# Designing a minibinder against a FixKf-related regulator

The target is an FNR/CRP family transcriptional regulator, FixKf-related, from Hyphomicrobiales.

Target sequence: MFIESAGNSLRTISGVVAVQPTSLQALFSKLPSESLSAGQTLILEGDVATSVFHVVTGSLRIFRILGDGRRVITGFLHAGDILGMSFKSHYIYTAEAITPVTIRRLSRKSFENEIAISPDLGPAVFHQMSDEMAAAQDQMVLLSTKNAEERLCSFLLKELQRTLDAGARQTTVQLPMTRLDIADYLGLTIETVSRTLTKLSSKGVIETAGRHSVKILKRGKLAQMAGDGDEYEDDWRPATSQPERIRH

Starting binder sequence: MLSAEELERREELKSWFESMKRYFRDRLNRDSRDDSSSDSDSDDGDHSRRADAAILILLELFLDMFFD

The two are predicted to dock like this:
């Protein structure tokens, strides 16, 4: 006797008989994994969107190419991330492996069908897309208001928070991307990224550990040097606005 | 389900993003003159151009992701 489980096995309250996964990760858990080599393209902007992907191991860079041929890195993906979820008919970005990557793929038709029949997955998709929206807004704020040192410190704090959210107890941050990738993500030159990392190391705020990891030694100082990253919210109002948070 | 008020706010937000996209596109076009003074203050000017390009791309992705 076998019990098939994909999260919750059934949408049970109304007696509807269906096997429904309860998380986006559960949709992919039984699918075979596929491997990509470093540098290999997973999805190309403008291609017909036939699949959605779950990253099992490794890291990818997300980018678009400008009309003049320049590359703009808009994000990085890591184990646990899901990509290709836009409901547009064509992919809206390019994803390329930074490291060897394993993924699991689901056809877009199957993905859409699972969302349509599961009461838990629709909210999960909207939550995921809301998080991506918030991340994009934070990045635009960073690019429009922060100097080079603030941008790099903000990046390191974001990567530290991701590491801590994944359950790590240590302050060593993995940076599988190149210094050029970091520069293209932050709107800086590679020389400025390198100089700023050296400055942070000389101040004892960080310690480089090989080419692809950084230990955060003084998180509080890093946050101060990032320009107090929680001070700026998704706020469309002028910078001089003061929300009423005072006690009268 | 969006109420009439929510649809109006969504259209106002979309219009704001389209205006910002136009603003940054126009800035980049003015800065793309090849014989401009890119050599003076080159890091600050270069960082500003890179940031504007990245912001434009993020605005395009945002509009594509959440609006028609």
């Amino acid at each position: 006797m076998f019990i098939e489980s994909a999260g919750n096995s059934l949408r049970t309250i109304s007696g509807v008989v269906a096997v429904q996964p309860t998380s986006l990760q559960a949709l992919f858990s039984k699918l075979p994994s596929e491997s990509l080599s470093a540098g290999q393209t997973l999805i190309l902007e403008g291609d017909v969107a036939t699949s959605v992907f779950h990253v099992v191991t490794g890291s990818l860079r997300i980018f678009r190419i400008l009309g003049d041929g320049r590359r703009v890195i808009t994000g990085f993906l890591h184990a646990g991330d899901i990509l290709g979820m836009s409901f547009k008919s064509h992919y809206i970005y390019t994803a390329e492996a930074i490291t060897p990557v394993t993924i699991r793929r689901l056809s877009r038709k199957s993905f859409e069908n699972e969302i349509a029949i599961s009461p838990d997955l629709g909210p999960a998709v909207f939550h995921q897309m809301s998080d991506e929206m918030a991340a994009a807004q934070d990045q635009m704020v960073l690019l429009s208001t922060k100097n080079a040192e603030e941008r790099l410190c903000s990046f390191l704090l974001k990567e530290l928070q991701r590491t801590l959210d994944a359950g790590a107890r240590q302050t060593t941050v993995q940076l599988p991307m190149t210094r050029l990738d970091i520069a293209d993500y932050l709107g800086l030159t590679i020389e400025t990224v390198s100089r700023t990392l050296t400055k942070l190391s000389s101040k004892g705020v960080i310690e480089t550990a090989g080419r692809h990891s950084v230990k955060i030694l003084k998180r509080g100082k890093l946050a101060q040097m990032a320009g107090d990253g929680d001070e700026y919210e998704d706020d469309w109002r002028p910078a001089t606005s003061q929300p009423e948070r005072i006690r009268h | 389900m969006l109420s009439a008020e929510e649809l109006e706010r969504r259209e106002e937000l979309k219009s704001w993003f389209e205006s910002m996209k136009r603003y940054f596109r126009d800035r980049l076009n003015r800065d793309s003159r090849d014989d401009s003074s890119s050599d003076s203050d080159s890091d600050d000017g270069d960082h500003s151009r890179r940031a504007d390009a990245a912001i434009l791309i993020l605005l395009e992705l945002f509009l594509d992701m959440f609006f028609d």

All structures and binding outcomes here are predictions, with no experimental measurement behind them.

## R50→I and I55→L

The binder with R50→I and I55→L is a weaker predicted hit than the starting design, which remains our working design. In the binder's second helix, R50 forms a salt bridge with target D184, and I55 rests against target L143 and S144. Isoleucine cannot form that bridge, a possible cost, but the mutant's placement is too uncertain to tell.

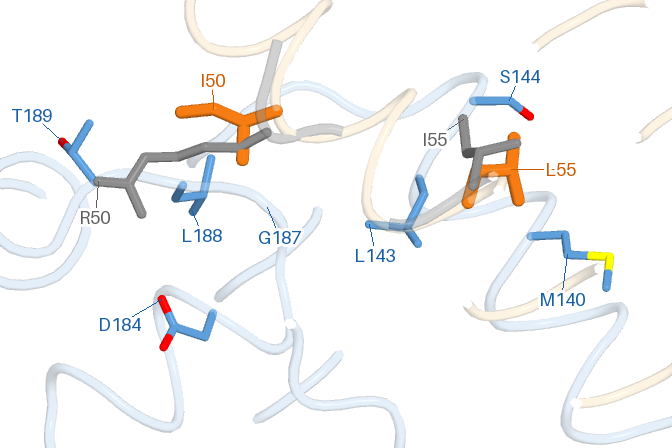
R50→I and I55→L near target D184, L143 and S144, with old side chains gray, new ones orange and target residues blue. Throughout, dashed lines are the polar contacts of just the one model drawn; the text follows the consensus of the predictions, so the two can differ.

## I55→L and L58→H

The I55→L, L58→H variant is predicted to roughly keep the working design's affinity. Binder L58 lies against target T74, Q139 and M140, and histidine is a more polar replacement. With no reliable pose for the mutant, contacts cannot explain the tie. Neither substitution is kept.

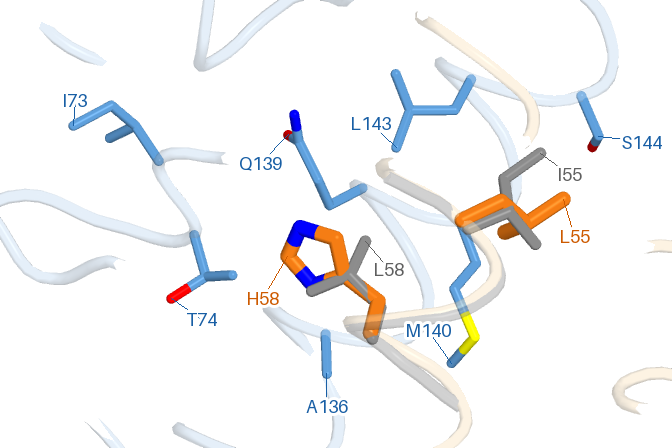
L58→H and I55→L near target T74, Q139, M140 and L143.

## L2→F, D41→L and D43→E

L2→F, D41→L and D43→E leave the binder stronger in the prediction, and become part of the working design. Loop positions 2 and 41 make no steady target contact before or after. Binder E43, one carbon longer than aspartate, retains the salt bridge to target R195 and adds a hydrogen bond to target T192. That bond may help, though it is not tested alone.

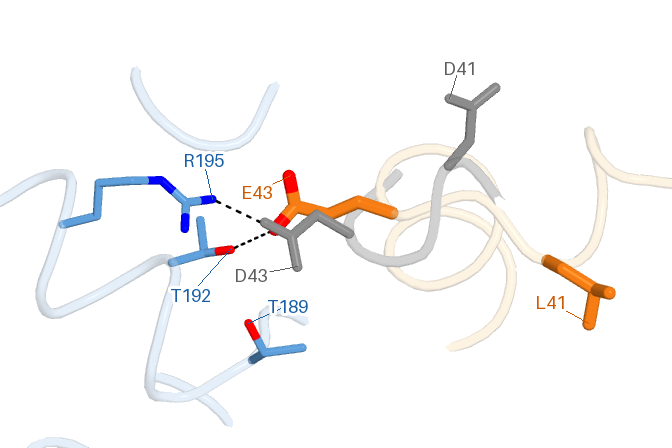
D43→E and D41→L, with target T189, T192 and R195.

## F62→M and D64→E

The binder with F62→M and D64→E is a stronger predicted hit, and both are carried forward. Binder F62 contacts only target M133, whereas flexible methionine also reaches A136, Q137 and M140. Binder E64 trades a contact with target K88 for a salt bridge to target R64, while staying against I92. Either change could account for the gain.

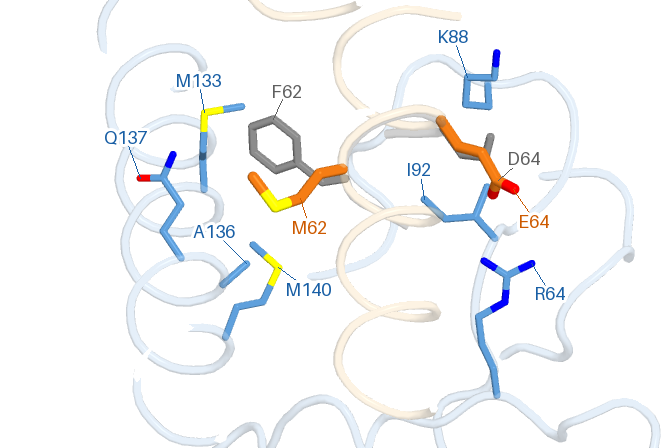
F62→M and D64→E among target R64, K88, I92, M133 and M140.

## R50→Q, E60→R and E64→Q

The R50→Q, E60→R, E64→Q variant is expected to lose much of its affinity and is discarded. Binder R50 lies against target G187 and L188, while binder E60 and E64 both pair with target R64. Removing both acids and introducing a positive charge probably disfavors that site, although the mutant cannot be placed reliably.

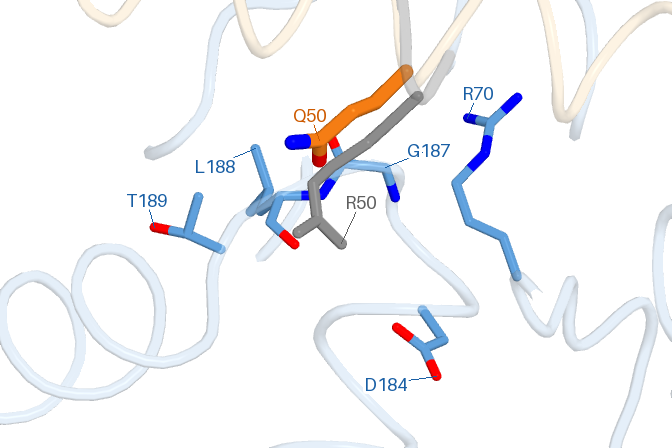
R50→Q near target R70, D184, G187 and L188.

## R50→L, I55→L and L61→S

R50→L, I55→L and L61→S leave a far weaker predicted binder, so none is kept. Binder L50 loses touch with target L188, while L55 preserves isoleucine's contacts. Binder S61 hydrogen-bonds to target R64 but gives up leucine's packing against T74 and I92. The lost packing plausibly outweighs new contacts from binder E6 and W16 in the first helix.

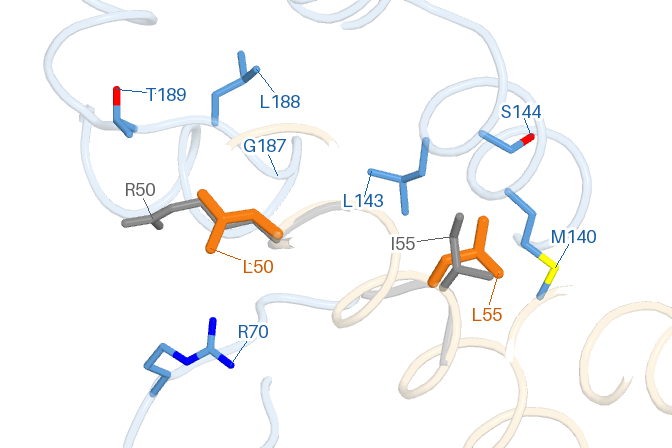
R50→L and I55→L near target G187, L188, M140 and L143.

## D46→G and F66→L

The binder with D46→G and F66→L is a much weaker predicted hit and is dropped. Binder D46 only grazes target T189, while F66 covers target M129 and M133. Glycine may destabilize the helix, and leucine offers less surface than a ring, but the mutant's uncertain pose leaves both explanations open.

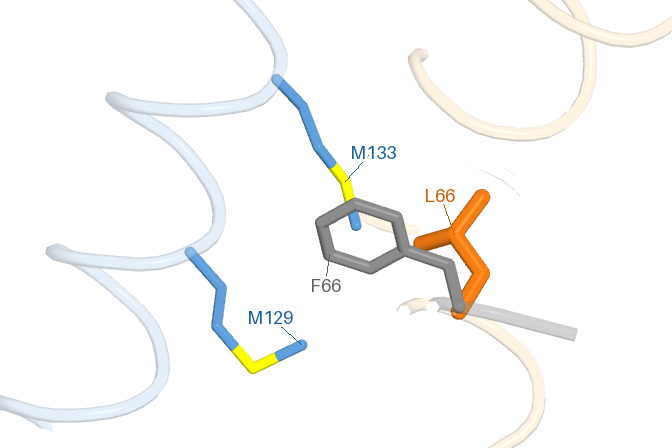
F66→L beside target M129 and M133.

## H47→L and F66→I

The H47→L, F66→I variant is predicted to lose affinity sharply and is also dropped. Binder H47 hydrogen-bonds to target T192 and the backbone of T189. Leucine can make neither bond and retains only the contact with target L188. Binder I66 holds target M133 but loses M129. Both losses may contribute.

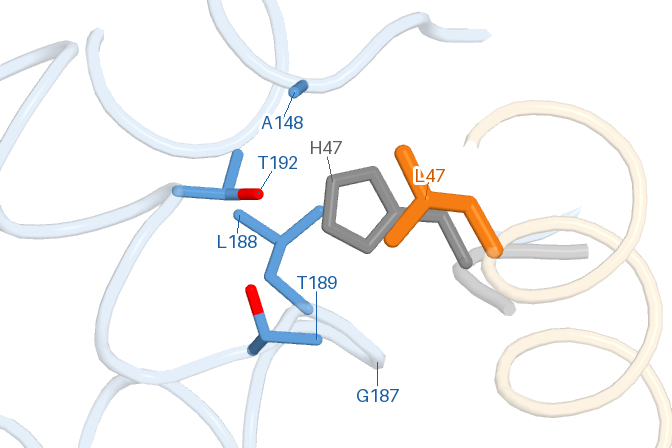
H47→L beside target L188, T189 and T192.

## L58→I and M65→Q

L58→I and M65→Q leave an about equally good binder in the model, so the working design stands. Binder I58 adds target A136 to leucine's contacts. Binder Q65 exchanges packing on target I92 and M129 for a hydrogen bond to E132. Gains and losses may cancel.

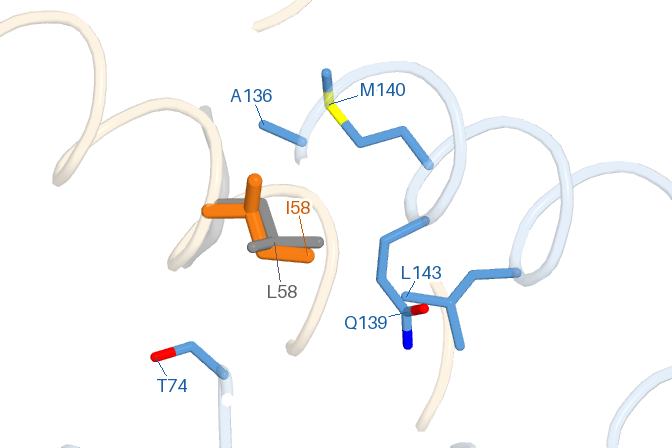
L58→I among target T74, A136, Q139 and M140.

## E43→R, L61→N and E64→D

The binder with E43→R, L61→N and E64→D is a weaker predicted hit and is set aside. Binder R43 hydrogen-bonds to target T189 but brings a like charge near R195. Binder N61 hydrogen-bonds to target R64 but loses T74, and the shorter D64 no longer pairs with target R64. Two lost salt bridges suggest a cause, despite added first-helix contacts.

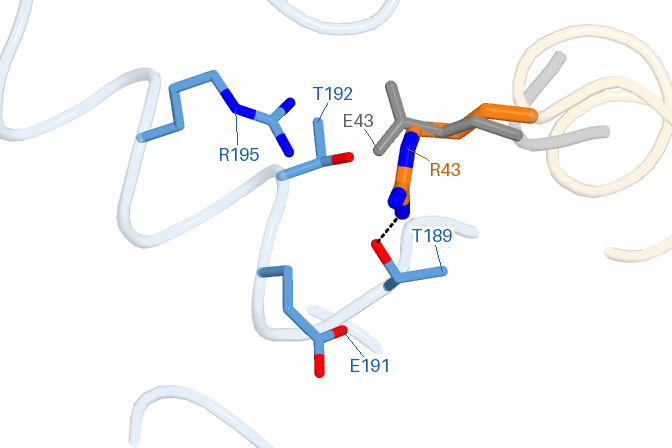
E43→R near target T189, T192 and R195.

## A53→Q, I57→T and M65→Q

The A53→Q, I57→T, M65→Q variant is predicted to gain affinity and becomes the working design. Binder Q53 settles against target L66, which alanine only brushes, while T57 releases L66 but retains target R64 and V72. Binder Q65 again bonds to target E132, now also contacting S86 and I92. Binder E6 engages target F126, and binder W16 reaches target Q137 and M140. M65→Q also appears in the preceding tie, so its effect may depend on the accompanying substitutions.

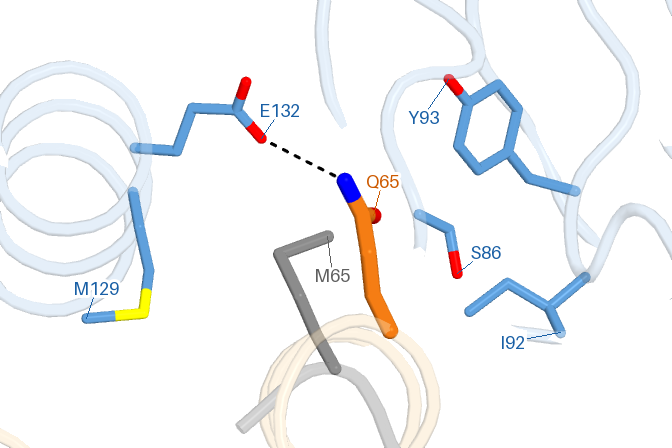
M65→Q among target S86, I92, M129 and E132.

## F2→L and R10→N

F2→L and R10→N leave a weaker predicted binder and are not kept. By now, binder F2 rests on target V125 and F126, and R10 grazes target M129. Neither replacement makes steady contact, and the E6 and W16 contacts disappear too. The ring may help hold the binder's first helix against the target.

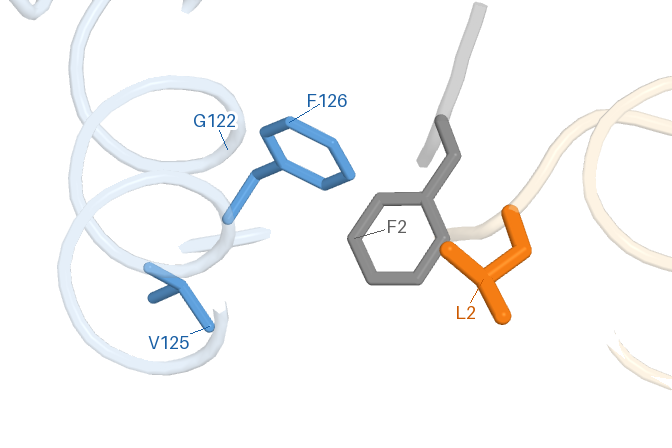
F2→L near target G122, V125 and F126.

## L13→F and M20→A

The binder with L13→F and M20→A is a stronger predicted hit, and both first-helix substitutions are adopted. Binder L13 touches target M133 alone, while the larger ring spans S130, M133 and Q137. Position 20 moves from target M140 to W236, and binder Q65 loses target I92. The ring's broader coverage is a plausible, unisolated source of the gain.

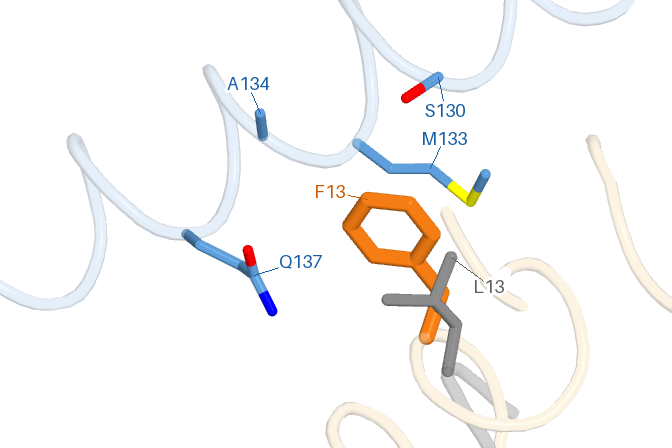
L13→F beside target S130, M133 and Q137.

## F2→R and L58→I

The F2→R, L58→I variant is expected to lose affinity, so the working design stands. Binder F2 contacts target F126 and M129, whereas arginine finds no steady partner. Binder I58 adds target M140, binder E60 regains its bridge to target R64, and binder L61 loses target Y93. As with F2→L, removing the ring is a likely cost.

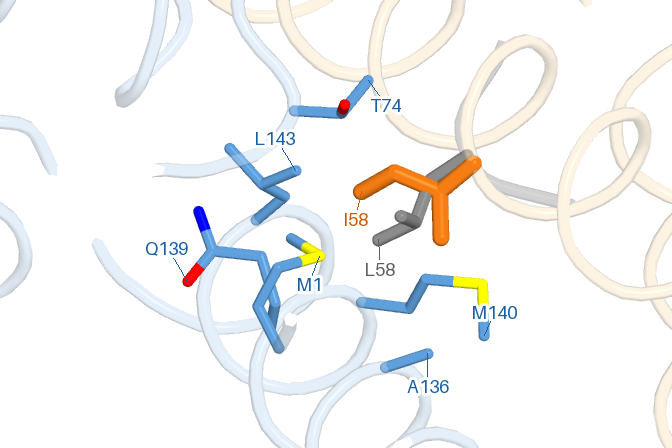
L58→I among target T74, A136, Q139 and M140.

## L59→A and F66→Y

L59→A and F66→Y leave a stronger predicted binder, and both are carried forward. Binder A59 retains only slight contact with target M140, and binder L58 loses target A136. Binder Y66 preserves the ring's contacts with target M129, E132 and M133, adds M85 and F87, and hydrogen-bonds to E132. These additions may outweigh the lost packing.

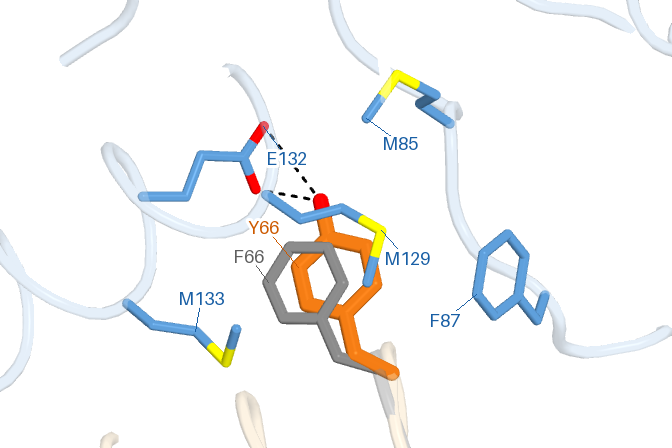
F66→Y among target M85, F87, M129, E132 and M133.

## A54→V and L58→I

The binder with A54→V and L58→I is a comparable predicted hit and is not adopted. Binder V54 fits more closely than alanine against target V72 and L143, and I58 adds target A136. The extra contacts bring no clear benefit, for reasons the structure does not reveal.

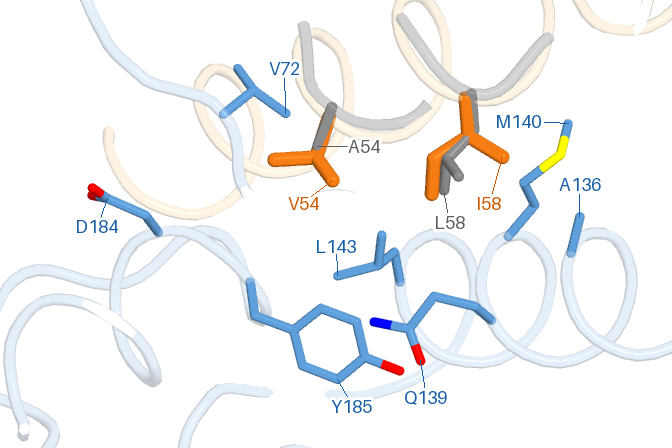
L58→I and A54→V near target V72, A136, M140 and L143.

## S48→D, Y66→F and D68→L

The S48→D, Y66→F, D68→L variant is predicted to keep about the same affinity, leaving the working design unchanged. Binder D48 grazes target R151, where serine has no steady contact, and L68 sits more firmly against target K88. Binder F66 loses target M85, F87 and the hydrogen bond to E132. Either the other substitutions compensate, or tyrosine's hydroxyl matters less than its contacts suggest.

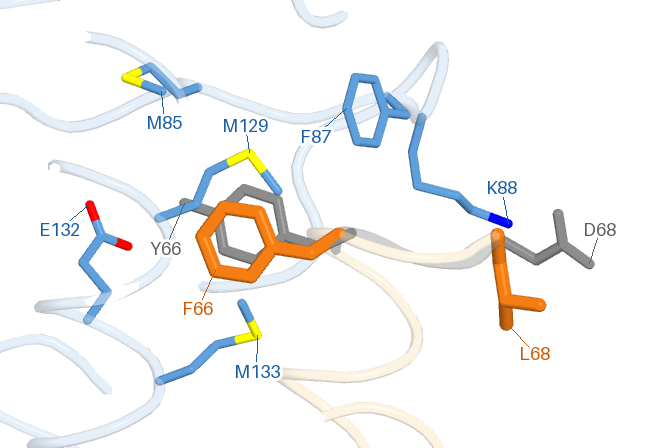
Y66→F and D68→L near target M85, F87, K88 and E132.

## The final design

The best design overall is the one reached with L59→A and F66→Y. It is predicted to bind far better than the start, with a confidently modelled interface.

Final binder sequence: MFSAEELERREEFKSWFESAKRYFRDRLNRDSRDDSSSDSLSEDGDHSRRADQAILTLAELMLEQYFD

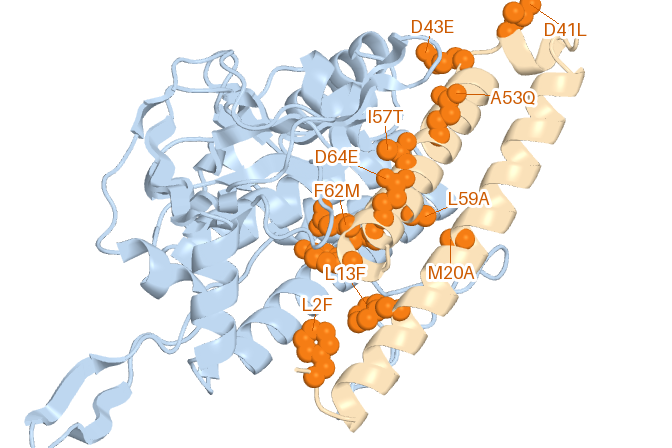
The final complex, with the target pale blue, the binder pale orange and side chains that differ from the start as orange spheres.

## What this target wants from a binder

Every mutant combines substitutions, so single-position preferences are inferences.

The predictions favor broad nonpolar coverage of the target's helical surface from F126 to L143. Binder F2 meets target F126, while binder F13, M62 and an aromatic at 66 gather around target M133. Binder W16, F17, I55 and L58 cover target M140, and binder L61 lies against target T74 and I92.

They also favor matched polar partners: binder glutamates at 43 and 64 facing target R195 and R64, binder H47 bonding to target T189 and T192, and binder Q65 bonding to target E132. Binder R50 is worth retaining against target G187 and L188, since every mutant replacing it has lower predicted affinity.

The predictions argue against positive charge at binder positions 43 and 60, small polar residues at 61, leucine at 47, and loss of the rings at 2 and 66. Added contacts at 54 and 58 bring no evident predicted gain.